The target was a bacterial PqqD family protein, and the starting design was a 68-residue minibinder.

Target sequence: MPEIDNKFRPISNDNILFKPLSDGAILFEPDSEVVHTLNPSAAYIWIHCDGNHTISDIITLIKKNFSEFELQPKDAVNSIIKEFQALGLVSSE

Starting design: NMEYDYLIRKFRGGGMGEPMTIEEAKELLELAKRLLKEFKKEGDPEKEDMVKELENMVEDLEEVLALQ

Predicted starting complex, target first:
């Protein structure tokens, strides 16, 4: 999927609440009262969806910090970001 | 342990779990509390990791519900 690639800088929507948990985190959409659970690497990806990191930047960070748990970091980052987009949780800069 | 496996799948699934409503979170909390009480009553040392995980899930679900 080349259109979600290393030039895209995802930005989380301001109305989404992020709550760290004992393992990972949740995202809460207050208007719809929907909760999304995130594992630790997905939570880490979320906090870097700040408009200041490209997909390539995020992949590099995952390789450094989750190498033991993410055998396919590029695929993991791309899949999570795609899901965030599909659910309306992030936008493009 | 079918109910425990269900809880883990819904709340601790890999990557991103399926979206849930606040009402579903309430149901998961009640299930987790019931299982925690039952496993503690059994006192099976082989289930101590599951008890710990259930304690963490109850705490986390209570924090989710406090977001309202």
């Amino acid at each position: 999927m080349p259109e979600i690639d290393n030039k895209f800088r995802p930005i989380s929507n301001d109305n989404i609440l992020f709550k760290p948990l004992s393992d990972g985190a949740i995202l809460f959409e207050p208007d719809s009262e929907v909760v999304h659970t995130l594992n630790p690497s997905a939570a880490y990806i979320w906090i870097h969806c700040d408009g200041n990191h490209t997909i390539s930047d995020i992949i590099t960070l995952i390789k450094k910090n989750f190498s033991e748990f993410e055998l396919q970091p590029k695929d993991a980052v791309n899949s999570i970001i795609k899901e965030f987009q599909a659910l309306g949780l992030v936008s493009s800069e | 342990n079918m109910e425990y496996d269900y809880l883990i799948r819904k709340f601790r699934g890999g990557g991103m779990g399926e979206p849930m409503t606040i009402e579903e979170a309430k149901e998961l909390l009640e299930l987790a509390k019931r299982l925690l009480k039952e496993f503690k009553k059994e006192g099976d040392p082989e289930k101590e990791d599951m008890v710990k995980e259930l304690e963490n899930m109850v705490e986390d679900l209570e924090e989710v519900l406090a977001l309202q």

Every structure and binding effect here is a model prediction, and experiments might show something different.

The binder sat on the target with a loop and parts of three helices. The loop ran along a target strand, making backbone-to-backbone hydrogen bonds from Gly15, Gly17 and Met20 to the target's Asn39, Thr37 and Val35, respectively. Within that loop, Met16 lay among the target's His36, Leu38, Glu83, Phe84 and Leu87, and Pro19 rested on target His36.

From the binder's first helix, Phe11 touched target Leu21 and Thr37, and from the second, Ile22 met target Phe28. On the third, Asp60 hydrogen-bonded to target Ser22 and Glu63 formed a salt bridge with target Lys19. Val64 and Leu67 followed, covering the target's Ile26, Val35 and Phe28.

## Mutant 1: D60I and L67Y

With D60I and L67Y in its third helix, the binder was predicted to bind more weakly than the starting design. Ile60 still lay against target Leu21 but could not make the aspartate's hydrogen bonds to target Ser22. Tyr67 kept the contact with target Phe28 and also reached Leu17 and Lys19, while binder Glu63 lost its salt bridge to that lysine. The lost polar contacts may have outweighed the ring's wider reach, though neither swap could be blamed individually. The starting design remained the current lead.

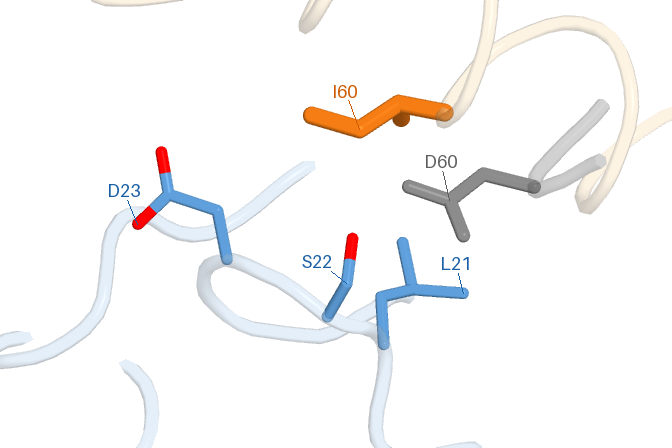
The D60I swap beside target Leu21, Ser22 and Asp23, with the old side chain in gray, the new one in orange and target residues in blue. Each close-up shows one of several predicted models, with close polar atoms joined by dashes; some don't hold up in repeat predictions, and the text doesn't count them.

## Mutant 2: F11L and G15L

The pair F11L and G15L outperformed the starting design in silico. In the first helix, Leu11 only grazed target Thr37, where phenylalanine had leaned on both Thr37 and Leu21. In the loop, Leu15 kept the backbone bond to target Asn39 and laid a side chain across the target's Ala42, Ala76 and Ile80, a nonpolar patch that glycine could not cover.

Nearby, binder Gly14 gained a hydrogen bond to target Asn39, and Met16 traded target Glu83 for Ile80. Binder Asp60 lost its bonds to target Ser22. The new hydrophobic packing was a plausible source of the gain, but this mutant alone could not separate the swaps. Both were carried into the new lead.

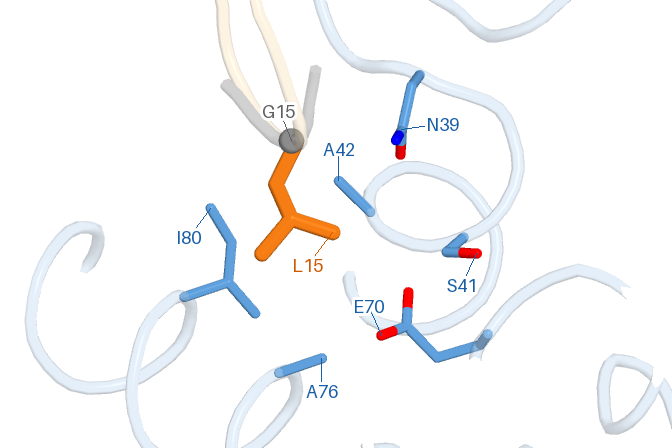
The G15L swap with target Asn39, Ala42, Ala76 and Ile80.

## Mutant 3: L15G

Returning position 15 to glycine with L15G weakened predicted binding. The backbone bond to target Asn39 survived, but the packing on Ala42, Ala76 and Ile80 vanished. Binder Gly14 and Gly17 each lost a hydrogen bond, and Met16 slid from target Ile80 back to Glu83. This isolated a contribution from Leu15, which probably both covered the patch and steadied a glycine-rich loop. The lead kept its leucine.

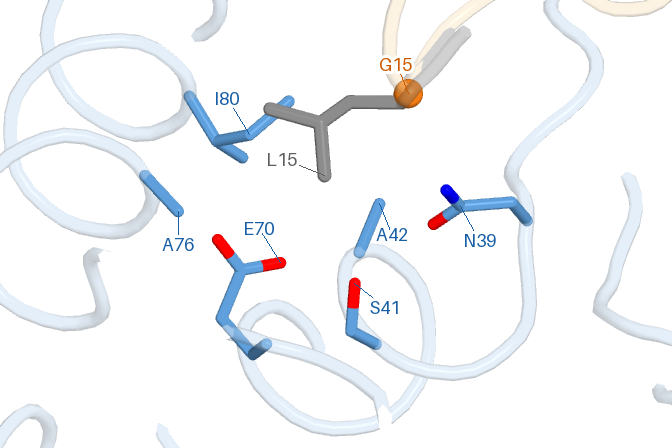
The L15G swap near target Asn39, Ala42, Ala76 and Ile80.

## Mutant 4: L15V and L67F

Together, L15V and L67F underperformed the current lead by a wide margin in silico. The shorter Val15 held on to target Asn39 and Ile80 but no longer reached Ala42 or Ala76. Binder Gly14 also lost its bond to target Asn39, and Met16 left target Ile80. Phe67 kept the leucine's contacts with the target's Lys19, Ile26 and Phe28 and added Leu17. Valine's shorter reach may have mattered, but the ring could have shared the blame, and both swaps were dropped.

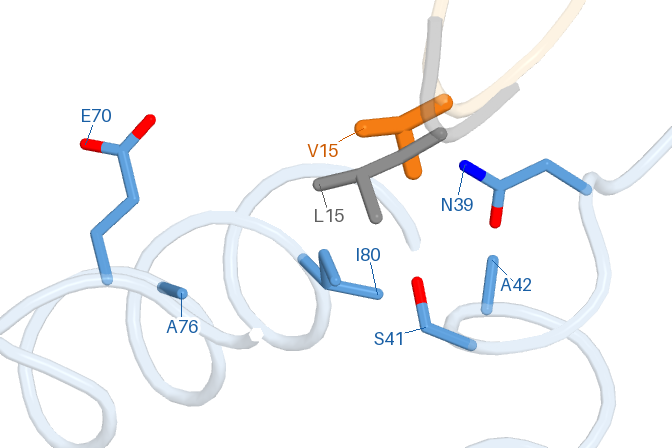
The L15V swap with target Ala42, Ala76, Ile80 and neighboring residues.

## Mutant 5: L11G

The L11G mutant was predicted to bind more weakly than the lead. Both leucine and glycine only brushed target Thr37, so direct contact explained little. Binder Arg12 gained a hydrogen bond to the backbone of target Asp23, while Asp60 came off target Leu21. Glycine may have loosened the first helix or removed support within the binder. Leu11 stayed.

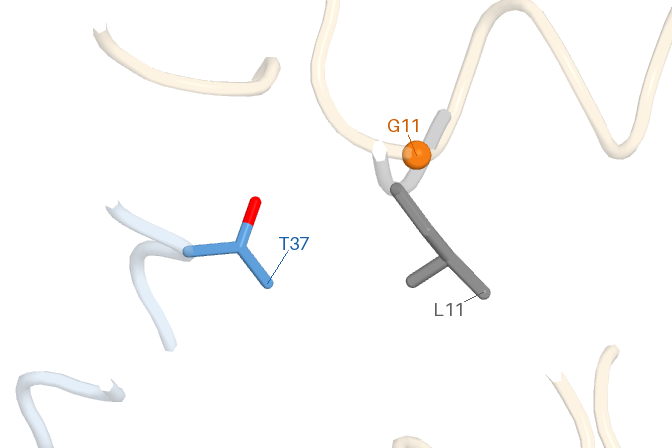
The L11G swap next to target Thr37.

## Mutant 6: E18Q

E18Q left predicted binding essentially unchanged. This loop residue had only marginal contact with target Val35, whether as glutamate or glutamine. Its charge apparently mattered little to the interface, and the lead retained Glu18.

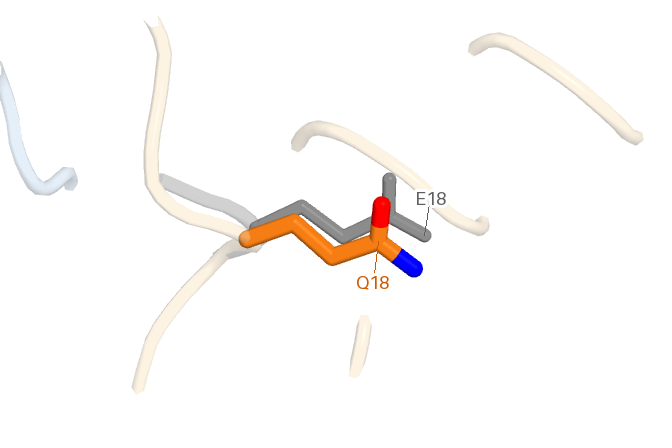
The E18Q swap, with no target residue close enough to be drawn.

## Mutant 7: M16L

Swapping the loop methionine, M16L, gave a design that underperformed in silico. Met16 had touched the target's His36, Leu38, Ile80, Phe84 and Leu87. Leucine kept Leu38 and Ile80 and picked up Glu83, but lost the others. Binder Asp60 regained a bond to target Ser22, which was not enough to compensate. The long, flexible methionine seemed to fit this pocket better than a branched side chain of similar size, and it remained in the lead.

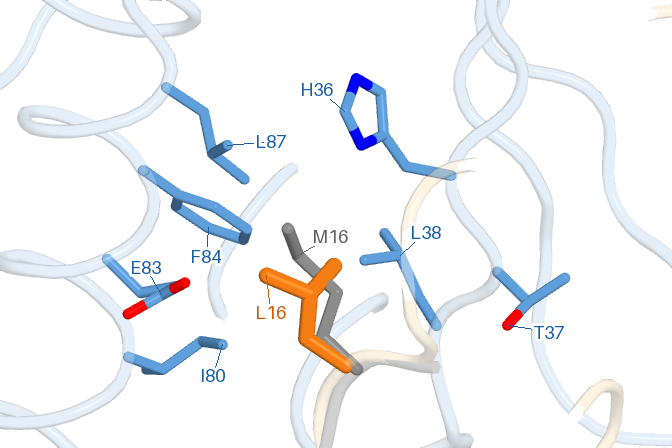
The M16L swap among target His36, Leu38, Ile80, Glu83, Phe84 and Leu87.

## Mutant 8: K10Q and L11H

Weaker binding was predicted for K10Q with L11H, both in the first helix. Lys10 had skimmed target Thr37, and Gln10 made no lasting contact. His11 engaged Thr37 more than leucine had, through packing and a backbone hydrogen bond. Binder Arg12 formed a salt bridge with target Asp23, but Gly17 lost one of its bonds to target Thr37. The gains may have come at the loop's expense, although the contacts gave no clear verdict on either swap. Neither was kept.

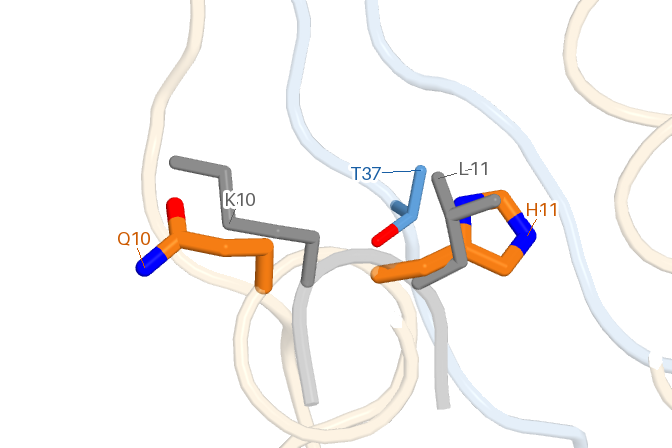
The K10Q and L11H swaps beside target Thr37.

## Mutant 9: D60L

With D60L alone, the binder was predicted to bind more tightly. In the lead, this third-helix aspartate had rested on target Leu21 without its original bonds to Ser22. Leu60 settled instead on target Ile26 and Thr37. Replacing a charge that lacked a polar partner on the target with a hydrophobic side chain probably made this surface easier to bury. The mutant became the current lead, carrying Leu11, Leu15 and Leu60.

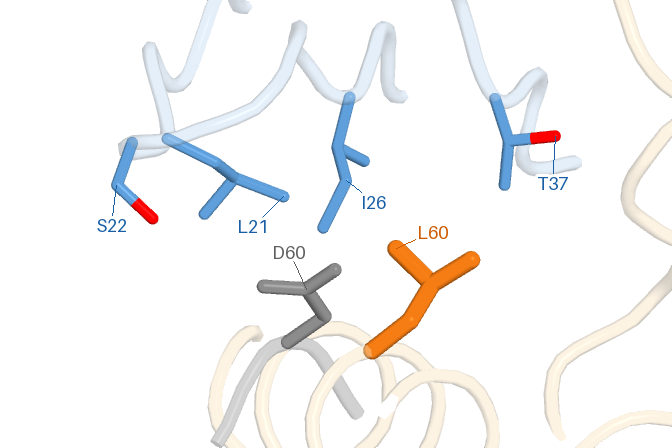
The D60L swap with target Leu21, Ser22, Ile26 and Thr37.

## Mutant 10: L11F

L11F, which restored the original phenylalanine, underperformed the lead in silico. The ring pressed on target Thr37, which leucine had hardly touched, and binder Glu63 gained contact with target Lys19. These added contacts did not explain the decline, but the comparison showed that leucine was favored here in its own right. The lead was unchanged.

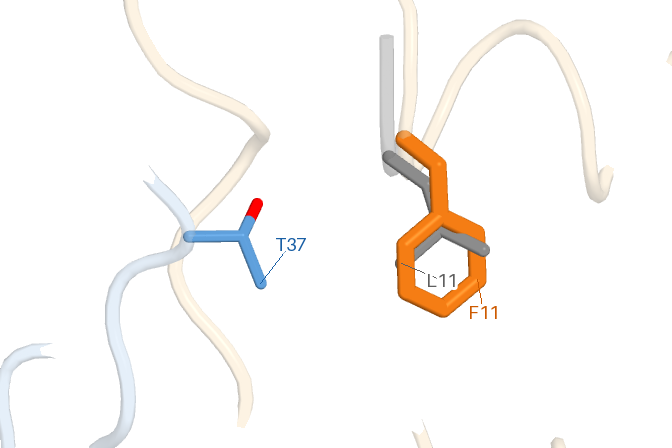
The L11F swap alongside target Thr37.

## Mutant 11: P19L and L60I

Combining P19L and L60I produced far weaker predicted binding. In the lead, Pro19 had rested on target His36, and Leu60 on target Ile26 and Thr37. The mutant could not be placed reliably on the target, so its contacts could not be read and the loss could not be assigned to either swap. Both were discarded.

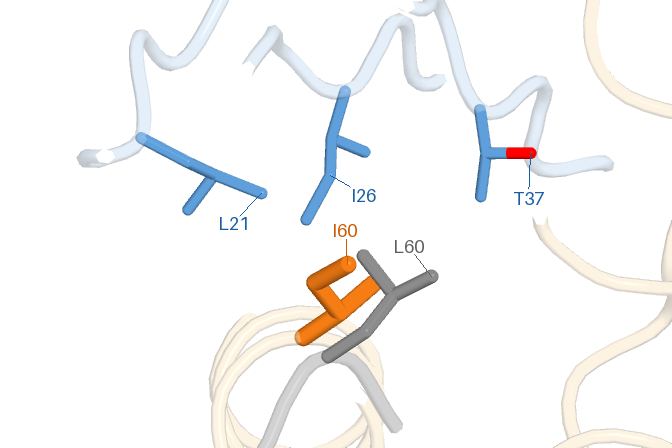
The L60I swap with target Leu21, Ile26 and Thr37.

## Mutant 12: P19L

On its own, P19L also underperformed heavily in silico. Leu19 still touched target His36 and added Val34, so lost packing was not an evident cause. Proline restricts the backbone, and it may have held the loop in shape for pairing with the target strand. This swap could have accounted for the previous mutant's decline, leaving the effect of Ile60 unresolved. Pro19 was retained.

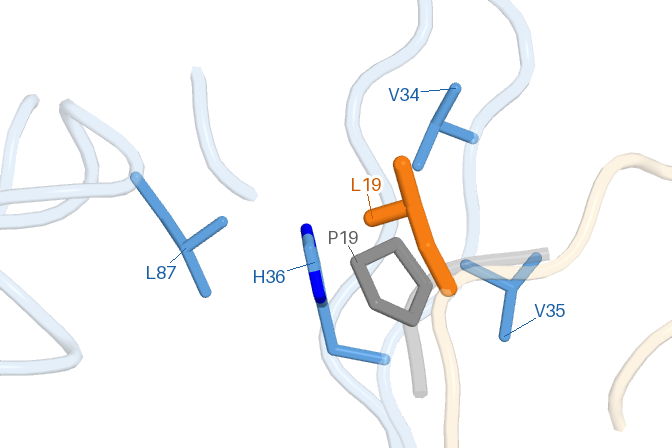
The P19L swap near target Val34, Val35, His36 and Leu87.

## Mutant 13: M20F

The loop swap M20F was predicted to tighten binding. Phe20 preserved the methionine's backbone bond and packing with target Val35 and extended to Thr37. The third helix adjusted as well: Leu60 moved from target Ile26 to Leu21, and Glu63 gained contact with target Lys19 as Leu67 lost it. A broad, rigid ring likely covered the strand's surface more fully than methionine had. Phe20 joined the three leucines in the new lead.

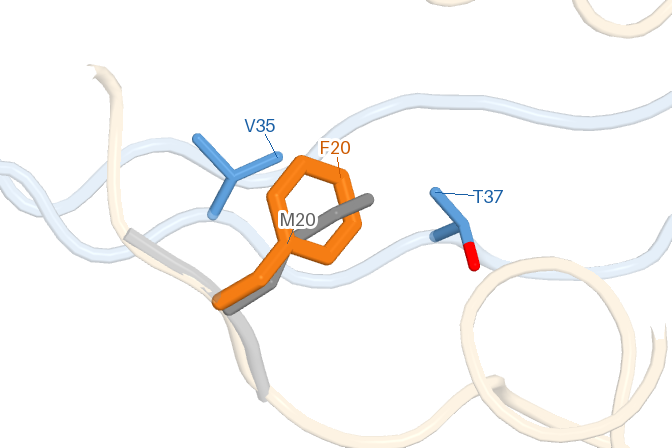
The M20F swap with target Val35 and Thr37.

## Mutant 14: L11F and V64I

A mutant carrying L11F and V64I underperformed this lead in silico. Leu11 had by now acquired a backbone hydrogen bond to target Thr37, which Phe11 replaced with packing. Ile64 touched the same target residues as valine, Ile26 and Val35.

Elsewhere, binder Lys10 bonded to target Thr37, Arg12 paired with target Asp23, and Leu15 reached target Ala42. However, Leu60 lost target Thr37 and Leu67 lost target Phe28. The larger isoleucine may have nudged the third helix, but Phe11 had already been unfavorable alone, so the share due to V64I was uncertain. Neither swap was adopted.

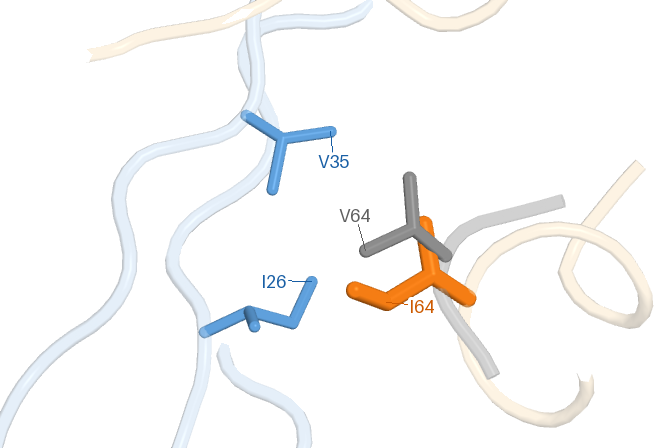
The V64I swap beside target Ile26 and Val35.

## Mutant 15: L11F and L15G

Reverting two positions with L11F and L15G was predicted to weaken binding greatly. Phe11 again exchanged a backbone bond to target Thr37 for packing. Gly15 kept its bond to target Asn39 but left Ala76 and Ile80 uncovered. New contacts from binder Lys10 to target Thr37 and from Leu60 to target Ile26 did not make up the difference. The result agreed with the earlier single reversions, and both leucines stayed.

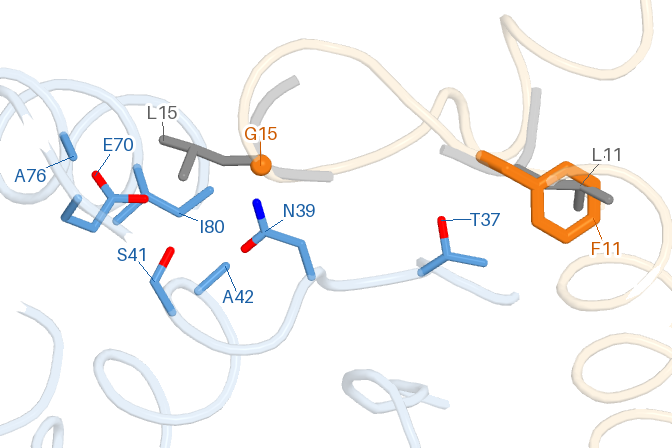
The L11F and L15G swaps with target Thr37, Asn39, Ala76 and Ile80.

## Mutant 16: L11F

L11F by itself, now in the presence of Phe20, again gave weaker predicted binding. Phe11 leaned on target Thr37 without the leucine's backbone bond. Binder Arg12 gained the salt bridge to target Asp23, and Met16 lost target Glu83. The ring may have fitted poorly beside the loop, though the contacts did not settle this. The decline was smaller than with L15G added, again pointing to a role for Leu15, and the lead stood.

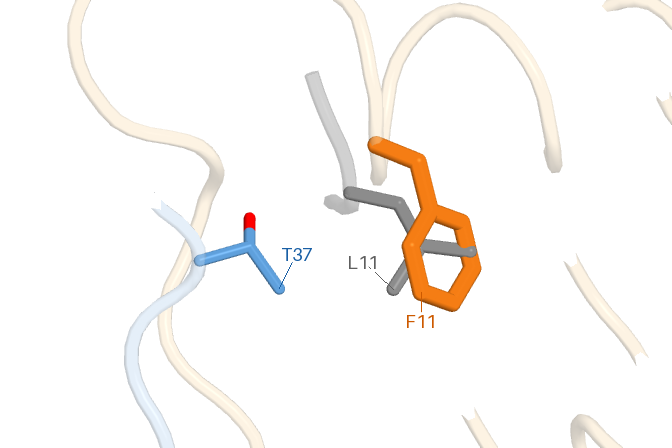
The L11F swap at target Thr37.

## The final design

The best design overall was mutant 13, which carried F11L, G15L, M20F and D60L. It was predicted to bind far more tightly than the starting design, with a confidently modelled interface.

Final design: NMEYDYLIRKLRGGLMGEPFTIEEAKELLELAKRLLKEFKKEGDPEKEDMVKELENMVELLEEVLALQ

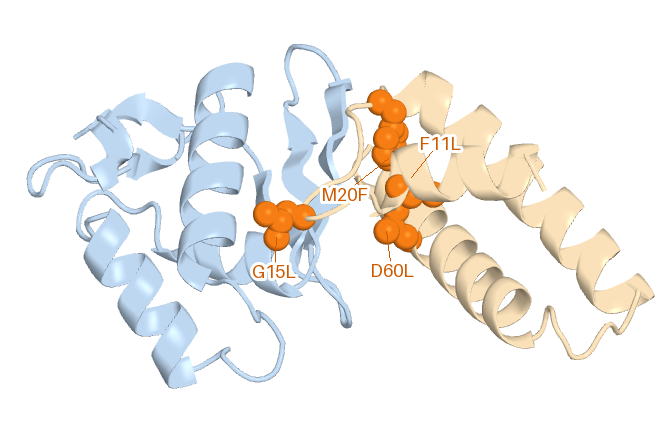
The whole final complex, with the target in pale blue, the binder in pale orange and the side chains that differ from the start as orange spheres.

## What the predictions favored

The predictions favored a loop paired through its backbone with the target's Val35, Thr37 and Asn39, with well-fitted hydrophobic side chains along it. Binder position 15 did best with leucine, long enough to cover target Ala76 and Ile80. Position 16 suited a flexible methionine reaching target His36, Leu38, Phe84 and Leu87. Proline was strongly preferred over leucine at 19, and phenylalanine over methionine at 20, against target Val35 and Thr37. The charge at 18 made little difference.

In the binder's helices, leucine was favored at 11 despite its sparse contact, and at 60, where it met target Leu21 and Thr37. Ile22, Val64 and Leu67 completed the cover of the target's Ile26, Phe28 and Val35, and Glu63 paired with target Lys19, although none of these four was tested alone.

The swaps to avoid were glycine at 11 or 15, phenylalanine at 11, and leucine at 16 or 19. Histidine at 11, valine at 15, isoleucine at 60 or 64, aromatic rings at 67 and glutamine at 10 appeared only in unfavorable pairs, so the case against them was less firm. Extra contacts did not guarantee tighter predicted binding, and the favored designs added hydrophobic cover while preserving the loop's pairing with the target strand.